# Antibody Fv design against a P-II family nitrogen regulator

The target is a P-II family nitrogen regulator from an Acholeplasmataceae bacterium.

Target (residues without a prefix): MKAVVIVLNDLNYLDEVLEAFVRLGVEGATILDSYGMGKALRDSKSLNYLMKGSIERSIPKETESSKTIFSIVPDNEKADFLIKTIESILYRSESKLVGFLFSLPVSSINPIIKK

Starting Fv (heavy chain H: and light chain L:, each numbered sequentially): VH: QVQLVQSGAEVKKPGSSVKVSCKASGYTFTSYFMHWVRQAPGQGLEWIGYIKPSNGGTEYNQKFKDKATITADESTNTAYMELSSLRSEDTAVYYCARSGGPFAYWGQGTLVTVSS VL: DIQMTQSPSTLSASVGDRVTITCSASSSIVLFHWYQQKPGKAPKLLIYTISNLLSGVPARFSGSGSGTEFTLTISSLQPDDFATYYCHQTKSTPATFGQGTKVEVK

The predicted pose of the binder on its target:
């Protein structure tokens, strides 16, 4: 059982990523609005001084909005197909900052469902 | 180990119906879609439709929506496809396939022969 | 509907040859797969999602492509490779197959 987590910066691919979830029969995913440390530093009155020099050069110029997408995938074979599929989708991006994904082992899942 | 075992060959007359079974083992039946694919003699592969065993949801190739009915029985881990109003053009090998993206596991195929 | 067009329909080759089979899709896809089928047998998955070799498939098989154009390559044809090959898309329903390419003995 794995949690598959995708931090997506090139939001042009959001719909295609979600389509892959549906086509691989992954029951659902949670989508969070997110942003990176570079944006947090840039927007901070007390910390924006850290955005000078090499740190600023390593972060894309535009304020990045990102989405963090995660799902619990009980079957490891399906998780592996999903990971490879998302990688193949995102490698098509010409963006400098596309995103990244990772997986974590999950010990249990407890759905809270009222009947 | 994942295994899909289909029912045996059928010989049918035009106008009758047939129900092909696909018994799954070696995985959680409700976790994967089950697809049906046909192959007429000497021809290519043709997608018919799928079922989500978890809720009974189906999707069909428009070509087969009035021909095929796909069902599943969770208690026996078995998917079914019924073909109605059989014609000679329905003579083919019918495969079930488990999809988690690609079709990685296939049944052995069921030959349905429709002849007078 | 996404049409999948394979080329060639039939290919004559000798053991040791480099074999290339192409598949064109009518729209851009990533959920694209290759299968091998021998007479009287079910199709066997070789490559999923364009280029990912399924475990247990010989390394002489490779897949490449992007957008609408895809290629299956067998680097050095072996006797076990004489078969029919199908491309397949699972992006949208109907989940269409190519017409097939038969690789036969020259």
């Amino acid at each position: 059982m794995k949690a598959v987590v995708i931090v997506l910066n090139d939001l042009n691919y959001l719909d295609e990523v979600l389509e892959a979830f549906v086509r691989l029969g992954v029951e659902g995913a949670t989508i969070l609005d997110s942003y990176g440390m570079g944006k947090a530093l840039r927007d901070s009155k007390s910390l924006n001084y850290l955005m000078k020099g090499s740190i600023e050069r390593s972060i894309p110029k535009e304020t990045e909005s990102s989405k963090t997408i995660f799902s619990i995938v009980p079957d490891n074979e399906k998780a592996d197909f999903l990971i490879k599929t998302i990688e193949s989708i995102l490698y098509r991006s010409e963006s400098k900052l596309v995103g990244f994904l990772f997986s974590l082992p999950v010990s249990s899942i407890n759905p809270i469902i009222k009947k | 180990q994942v295994q899909l075992v289909q029912s045996g060959a059928e010989v049918k007359k035009p106008g009758s119906s047939v129900k092909v079974s696909c018994k799954a083992s070696g995985y959680t039946f409700t976790s994967y879609f089950m697809h049906w694919v046909r192959q007429a003699p000497g021809q290519g592969l043709e997608w018919i439709g799928y079922i989500k065993p978890s809720n009974g949801g189906t999707e069909y190739n428009q070509k087969f929506k009035d021909k095929a009915t796909i069902t599943a029985d969770e208690s026996t881990n078995t998917a079914y496809m019924e073909l109605s109003s059989l014609r000679s053009e329905d003579t083919a090998v019918y495969y079930c396939a488990r999809s988690g993206g690609p079709f990685a596991y296939w049944g052995q195929g069921t030959l349905v022969t429709v002849s007078s | 509907d996404i049409q999948m067009t394979q080329s060639p329909s039939t290919l004559s080759a000798s053991v040791g040859d480099r074999v290339t089979i192409t598949c064109s899709a009518s729209s851009s896809i990533v959920l694209f797969h290759w299968y091998q089928q021998k007479p009287g047998k079910a199709p066997k998955l070789l490559i999923y999602t364009i280029s990912n070799l399924l475990s247990g498939v010989p390394a002489r098989f490779s897949g490449s492509g992007s957008g609408t154009e895809f290629t299956l390559t067998i680097s050095s044809l072996q006797p076990d490779d004489f078969a029919t090959y199908y491309c397949h898309q699972t992006k949208s329903t109907p989940a269409t197959f190519g017409q097939g390419t038969k690789v036969e003995v020259k």

All structures and effects described here are computed predictions, and none comes from measurement.

## L:T49H

L:Thr49, in CDR-L2, lies against Thr85 and hydrogen-bonds to it. In the model, the L:T49H variant should bind far less tightly than the starting design, which stays the working design. No reliable pose emerges, perhaps because a histidine ring is too bulky this close to the target helix.

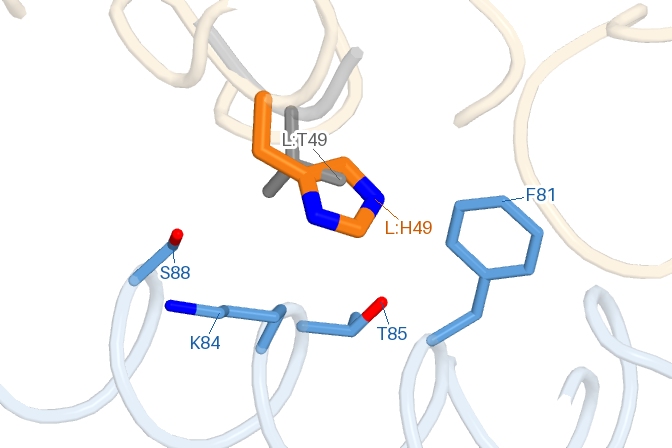
L:T49H beside Phe81, Lys84, Thr85 and Ser88, with the old side chain gray, the new one orange and target residues blue. These views use one predicted model apiece and draw its polar contacts as dashes; the text follows the consensus of the predictions, so the two can differ.

## H:G101Q

H:Gly101, in CDR-H3, only grazes Arg23 and Leu24. Under H:G101Q, predicted binding is much worse, and the edit is dropped. The complex cannot be modelled with confidence. The loop may need glycine's flexibility, or lack room for a long side chain.

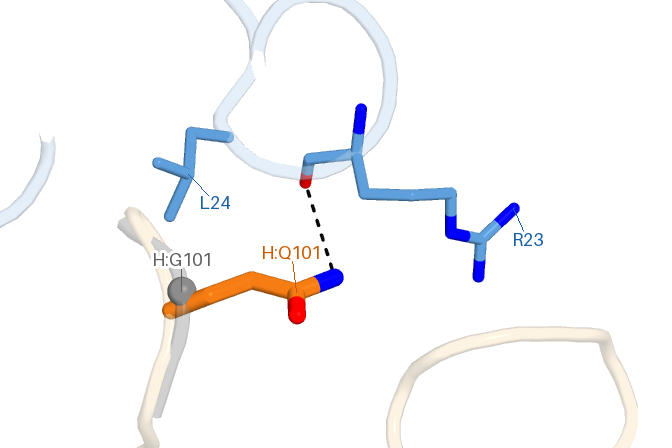
H:G101Q with Arg23 and Leu24.

## H:Y32L/H:F33Y/L:S28L/L:L31P

In CDR-H1, H:Tyr32 hydrogen-bonds to Asp75 and rests against it and Lys78, while H:Phe33 covers Gly25. In CDR-L1, L:Ser28 brushes Arg92 and L:Leu31 meets Arg23.

With these edits, the binder is expected to bind far less tightly, and none is kept. The pose is uncertain. Losing the tyrosine hydroxyl or constraining CDR-L1 with proline could each hurt, but the mutant cannot separate them.

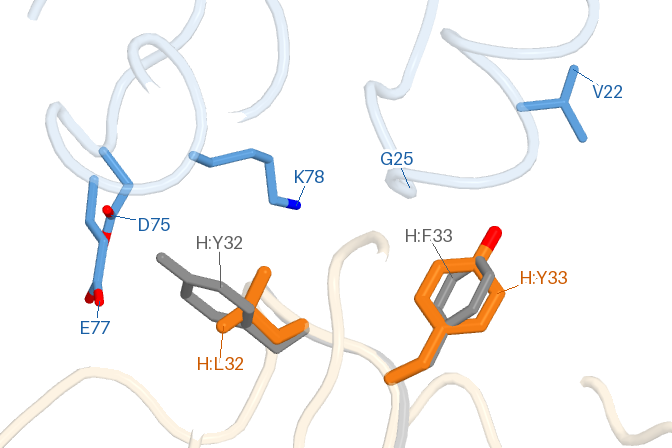
H:Y32L/H:F33Y laid onto the earlier design's pose, with Val22, Gly25, Asp75, Glu77 and Lys78.

## L:S92Q

L:Ser92, in CDR-L3, makes marginal contact with Arg23. In terms of predicted binding, L:S92Q is neither a gain nor a loss, so serine stays. Glutamine also just skims Arg23, suggesting a peripheral position. Elsewhere, H:Tyr32 adds a hydrogen bond to the Lys78 backbone without evident benefit.

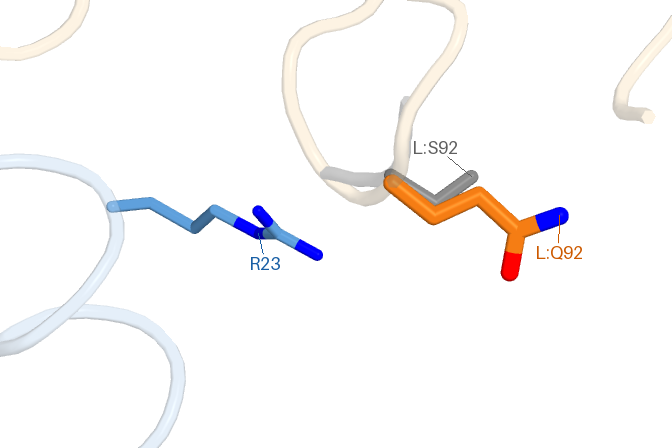
L:S92Q with Arg23.

## H:Y32S/H:F33V/H:Y105W/L:N52Y

H:Tyr32 engages Asp75 and Lys78, and H:Phe33 covers Gly25. H:Tyr105 in CDR-H3 lies along Glu77 and hydrogen-bonds to it, while L:Asn52 in CDR-L2 touches Lys84. The combination is predicted to be unfavorable for binding and is set aside.

H:Ser32 hardly reaches Lys78, and H:Val33 has no stable contact. H:Trp105 meets Glu77 and Phe81 without the hydrogen bond, and H:Arg98 switches its salt bridge from Glu77 to Asp75. L:Tyr52 keeps Lys84 and hydrogen-bonds to Glu87. Shrinking the CDR-H1 aromatics plausibly outweighs the gains, though no edit is isolated.

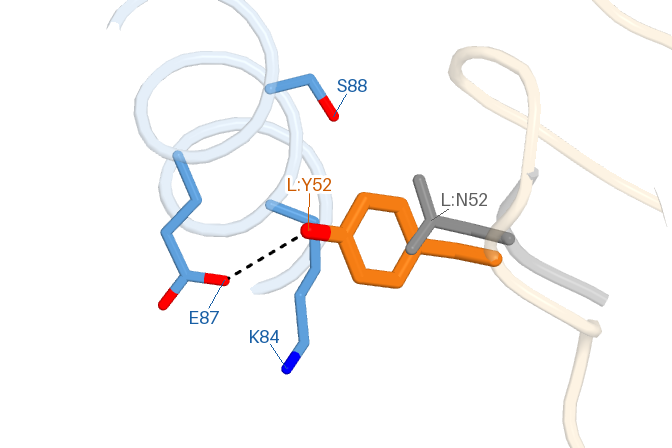
L:N52Y with Lys84, Glu87 and Ser88.

## L:Y48F

The framework residue L:Tyr48 sits against Phe81 and Lys84. By prediction, the L:Y48F variant should bind more tightly, and it becomes the working design.

Phenylalanine keeps the same partners, and H:Ser31 gains contact with Pro74. The tyrosine hydroxyl had no hydrogen bond to the target, so removing it may spare the cost of burying a polar group.

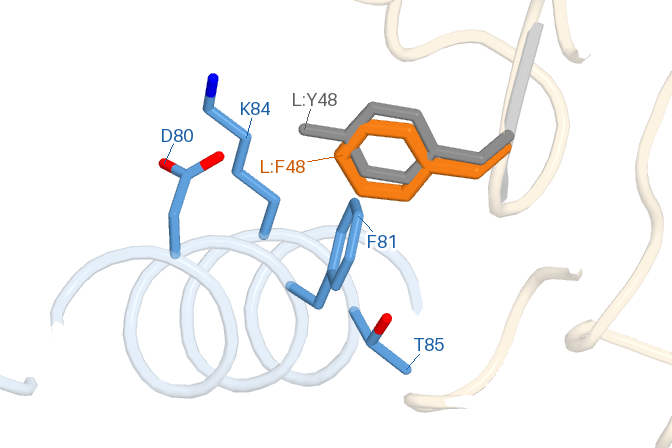
L:Y48F with Asp80, Phe81, Lys84 and Thr85.

## L:K91Y

L:Lys91, in CDR-L3, forms a salt bridge with Glu19 and a backbone hydrogen bond with Arg23. Under L:K91Y, computed binding is far worse, so lysine stays. No dependable pose is found. Tyrosine cannot form the salt bridge, and its rigid ring may fit poorly.

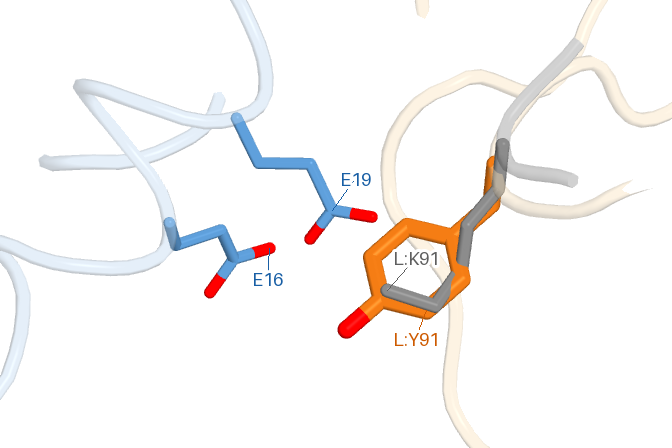
L:K91Y with Glu16 and Glu19.

## H:S31P/H:G100A/H:P102S/L:N52S

H:Ser31, in CDR-H1, touches Pro74 and hydrogen-bonds to Lys78 through its backbone. In CDR-H3, H:Gly100 grazes Leu24 and Phe81, and H:Pro102 rests on Phe81. L:Asn52 contacts Lys84 and now hydrogen-bonds to Ser88.

With these edits, the binder is expected to bind much less tightly, and all are discarded. Its placement is uncertain. Exchanging glycine and proline residues could reshape the heavy-chain loops, but no single cause can be assigned.

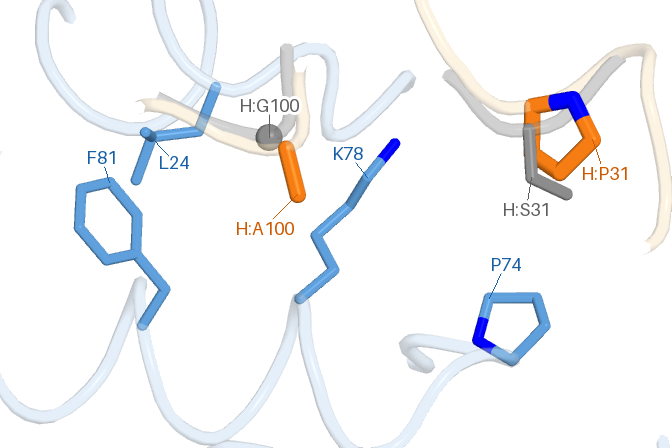
H:S31P/H:G100A with Leu24, Pro74, Lys78 and Phe81.

## L:N52D

L:Asn52 lies against Lys84 and hydrogen-bonds to Ser88. In terms of predicted binding, L:N52D is a large step backward, and asparagine is retained.

Aspartate makes a salt bridge with Lys84 but gives up the Ser88 bond. CDR-L1 gains contacts, while the H:Ser31–Pro74 and H:Ala104–Phe81 contacts and the L:Thr49–Thr85 hydrogen bond disappear. The new charge pair apparently cannot pay for this wider rearrangement.

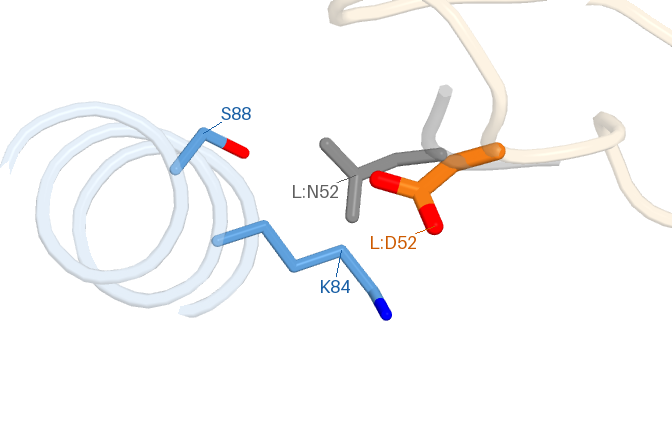
L:N52D with Lys84 and Ser88.

## H:S31D

H:Ser31 meets Pro74, and its backbone hydrogen-bonds to Lys78. H:S31D is predicted to be unfavorable for binding and is not kept. The backbone bond survives, but the Pro74 contact goes, as does that of L:Val30 with Ser88. The new carboxylate sits near Asp75, so repulsion is a likely cause.

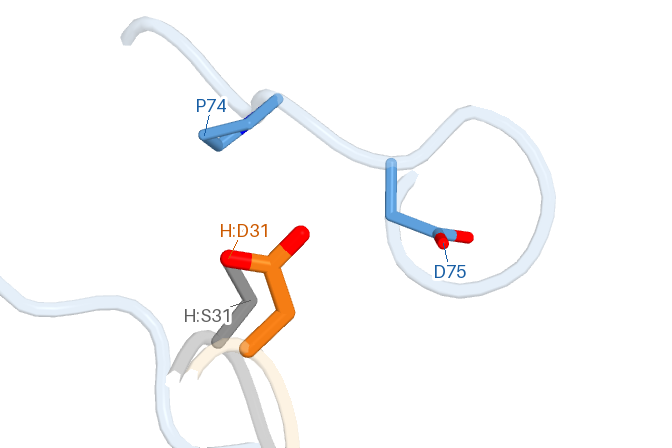
H:S31D with Pro74 and Asp75.

## H:S31P

This mutant replaces the same serine, which touches Pro74 and Lys78, with proline alone. As modelled, the H:S31P variant should bind far less tightly, so serine stays.

Proline preserves the local contacts, and only the distant L:Val30–Ser88 contact is lost, which does little to explain so large a drop. Backbone strain is possible. This edit could by itself account for the result of the earlier combination containing it.

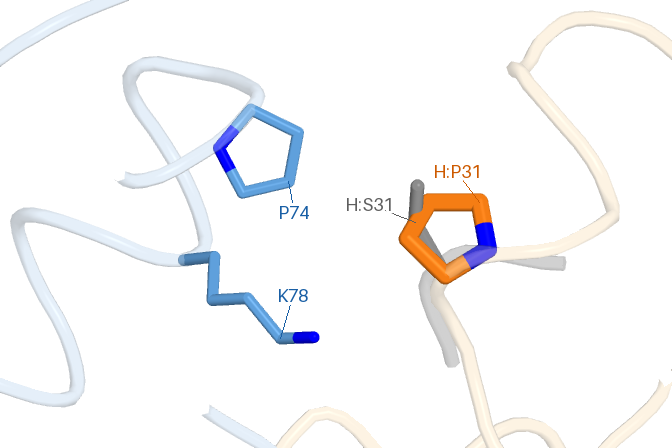
H:S31P with Pro74 and Lys78.

## L:F48D

L:Phe48 rests against Phe81 and Lys84. Under L:F48D, predicted binding is much worse, and phenylalanine remains. The model finds no convincing pose. Although Lys84 offers an opposite charge, aspartate removes the ring and probably puts a charge against nonpolar Phe81.

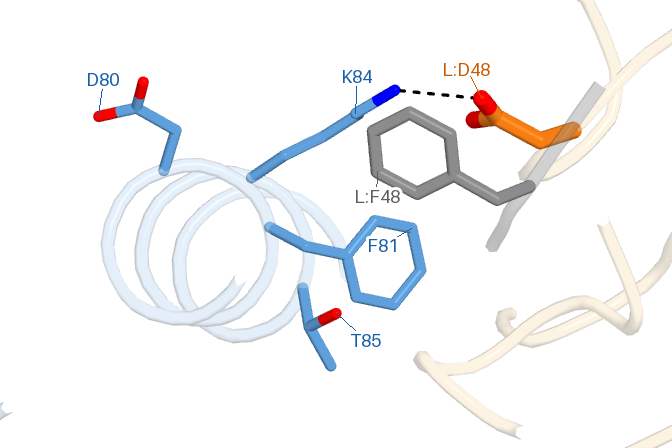
L:F48D with Asp80, Phe81, Lys84 and Thr85.

## H:R98D/H:Y105W/L:V30A/L:L31F

In CDR-H3, H:Arg98 forms a salt bridge with Glu77, to which H:Tyr105 also hydrogen-bonds. In CDR-L1, L:Val30 contacts Ser88, Ile89 and Arg92, and L:Leu31 meets Arg23.

With these edits, the binder is expected to bind far less tightly, and the working design is unchanged. No pose is trustworthy. Reversing the charge facing Glu77 is a natural suspect, but its effect is not isolated.

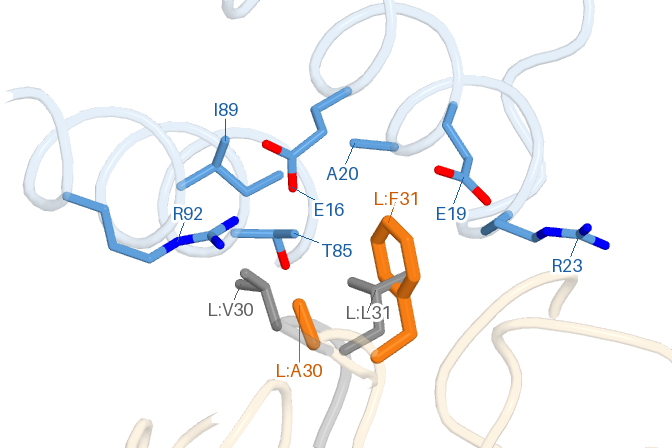
L:V30A/L:L31F with Glu16, Glu19, Ala20, Arg23, Thr85, Ile89 and Arg92.

## L:L54Y

L:Leu54, in CDR-L2, touches Phe81. In terms of predicted binding, L:L54Y is an improvement, and it joins L:Y48F in the working design.

Tyrosine keeps the Phe81 contact and hydrogen-bonds to Glu77. H:Tyr32 gains contact with Pro74, while L:Asn52 loses its bond to Ser88. The likely advantage is that tyrosine serves both the aromatic and the acidic neighbor.

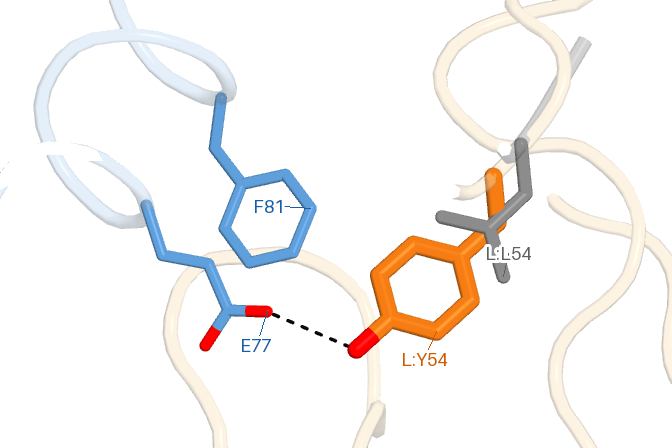
L:L54Y with Glu77 and Phe81.

## H:F33Y

H:Phe33 now lies over the loop residues Gly25 and Glu27. H:F33Y is predicted to be neutral for binding, so the working design stays as it is. Tyrosine keeps those contacts and hydrogen-bonds to Glu27, but the H:Ser31 backbone bond to Lys78 is lost. The changes may cancel.

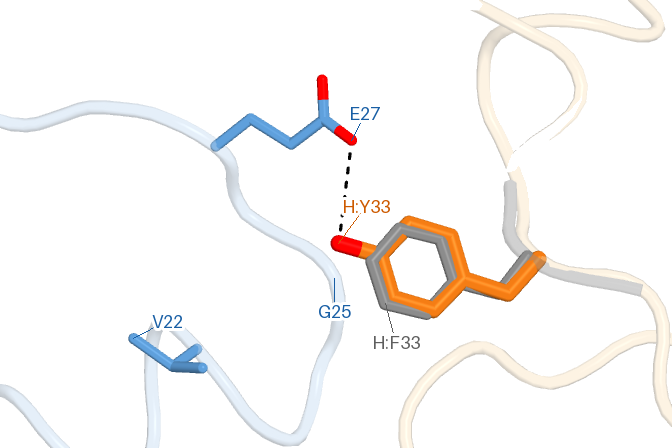
H:F33Y with Val22, Gly25 and Glu27.

## H:F33Y/L:V30S/L:L31E/L:T49V

H:Phe33 covers Gly25 and Glu27, and L:Val30 contacts Ser88, Ile89 and Arg92. L:Leu31 touches Arg23 and Thr85, while L:Thr49 sits against Thr85 and hydrogen-bonds to it. By prediction, this variant should bind more tightly, and it becomes the working design.

H:Tyr33 keeps the ring contacts and hydrogen-bonds to Glu27 and the Val22 backbone. L:Ser30 hydrogen-bonds to Ser88, and L:Val49 nestles against Lys84 and Thr85. L:Glu31 stays on Thr85 and forms a salt bridge with Arg23. L:Tyr54 also settles against Glu77. Meanwhile, L:Lys91 loses its bonds to Glu19 and Arg23 and lies near the latter's like charge.

Better polar pairing may explain the gain. Since H:F33Y alone is neutral, the light-chain edits probably contribute, but none can be credited individually.

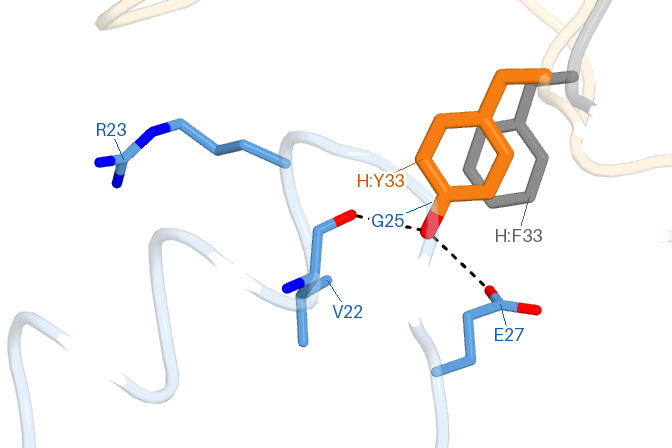
H:F33Y with Val22, Arg23, Gly25 and Glu27.

## L:F48S

L:Phe48 still contacts Phe81 and Lys84. Under L:F48S, computed binding is far worse, and the edit is dropped.

Serine reaches only Phe81. H:Ser31 and H:Tyr32 lose Pro74, and H:Tyr33 no longer rests on Glu27. New contacts from H:Tyr32 to Asp75 and from L:Ser30 to Ser88 and Arg92 do not compensate. Together with L:F48D, this suggests that the ring helps seat the whole Fv.

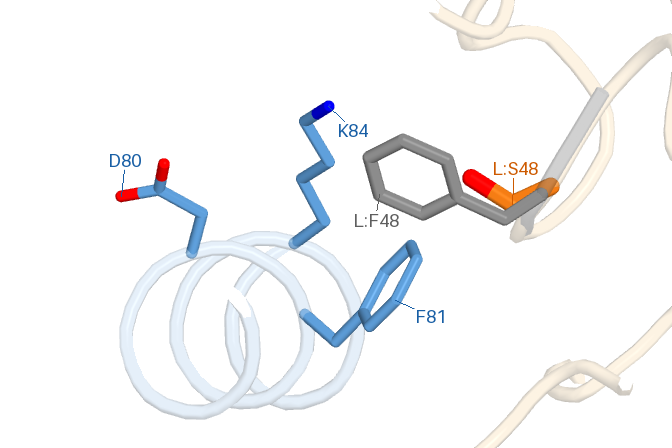
L:F48S with Asp80, Phe81 and Lys84.

## H:G100P

H:Gly100 lightly touches Leu24, Lys78 and Phe81. With H:G100P, the binder is expected to bind less tightly, so glycine stays. Proline presses more closely on Leu24 and Lys78, but H:Ser31 and H:Tyr32 lose Pro74, and the H:Tyr33 ring leaves Glu27. Filling this space may push CDR-H1 out of position.

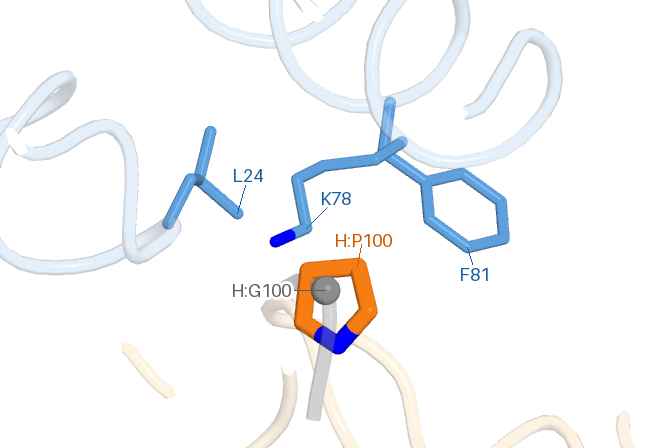
H:G100P with Leu24, Lys78 and Phe81.

## The resulting design

The best design overall carries H:F33Y/L:V30S/L:L31E/L:Y48F/L:T49V/L:L54Y. It is predicted to bind far better than the starting Fv, and its interface is modelled with confidence.

Final sequence: VH: QVQLVQSGAEVKKPGSSVKVSCKASGYTFTSYYMHWVRQAPGQGLEWIGYIKPSNGGTEYNQKFKDKATITADESTNTAYMELSSLRSEDTAVYYCARSGGPFAYWGQGTLVTVSS VL: DIQMTQSPSTLSASVGDRVTITCSASSSISEFHWYQQKPGKAPKLLIFVISNLYSGVPARFSGSGSGTEFTLTISSLQPDDFATYYCHQTKSTPATFGQGTKVEVK

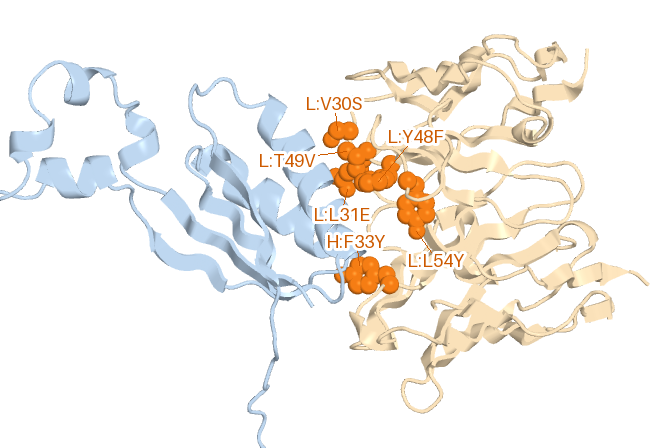
The final complex, with the target pale blue, the binder pale orange and side chains that differ from the start as orange spheres.

## What the predictions favor against this target

Along the helix bearing Phe81, Lys84 and Thr85, the predictions favor nonpolar cover from L:Phe48, H:Pro102, H:Ala104 and compact L:Val49. At L:48, phenylalanine beats tyrosine, and small polar residues do much worse. Acidic Glu77 suits a positive charge and hydroxyl-bearing rings: H:Arg98, H:Tyr105 and L:Tyr54.

The target's loops suit a small, neutral H:Ser31 at Pro74, H:Tyr32 at Asp75 and an aromatic H:33 over Gly25 and Glu27, where H:Ser54 adds a hydrogen bond. L:Glu31 facing Arg23 and L:Ser30 facing Ser88 are favored, although they, like L:Val49, are supported only as part of a combination.

The predictions argue against aspartate or proline at H:31, histidine at L:49, tyrosine at L:91 and replacing the CDR-H3 glycines with larger residues. They also disfavor aspartate at L:52, where a new salt bridge comes with the loss of other contacts across the interface.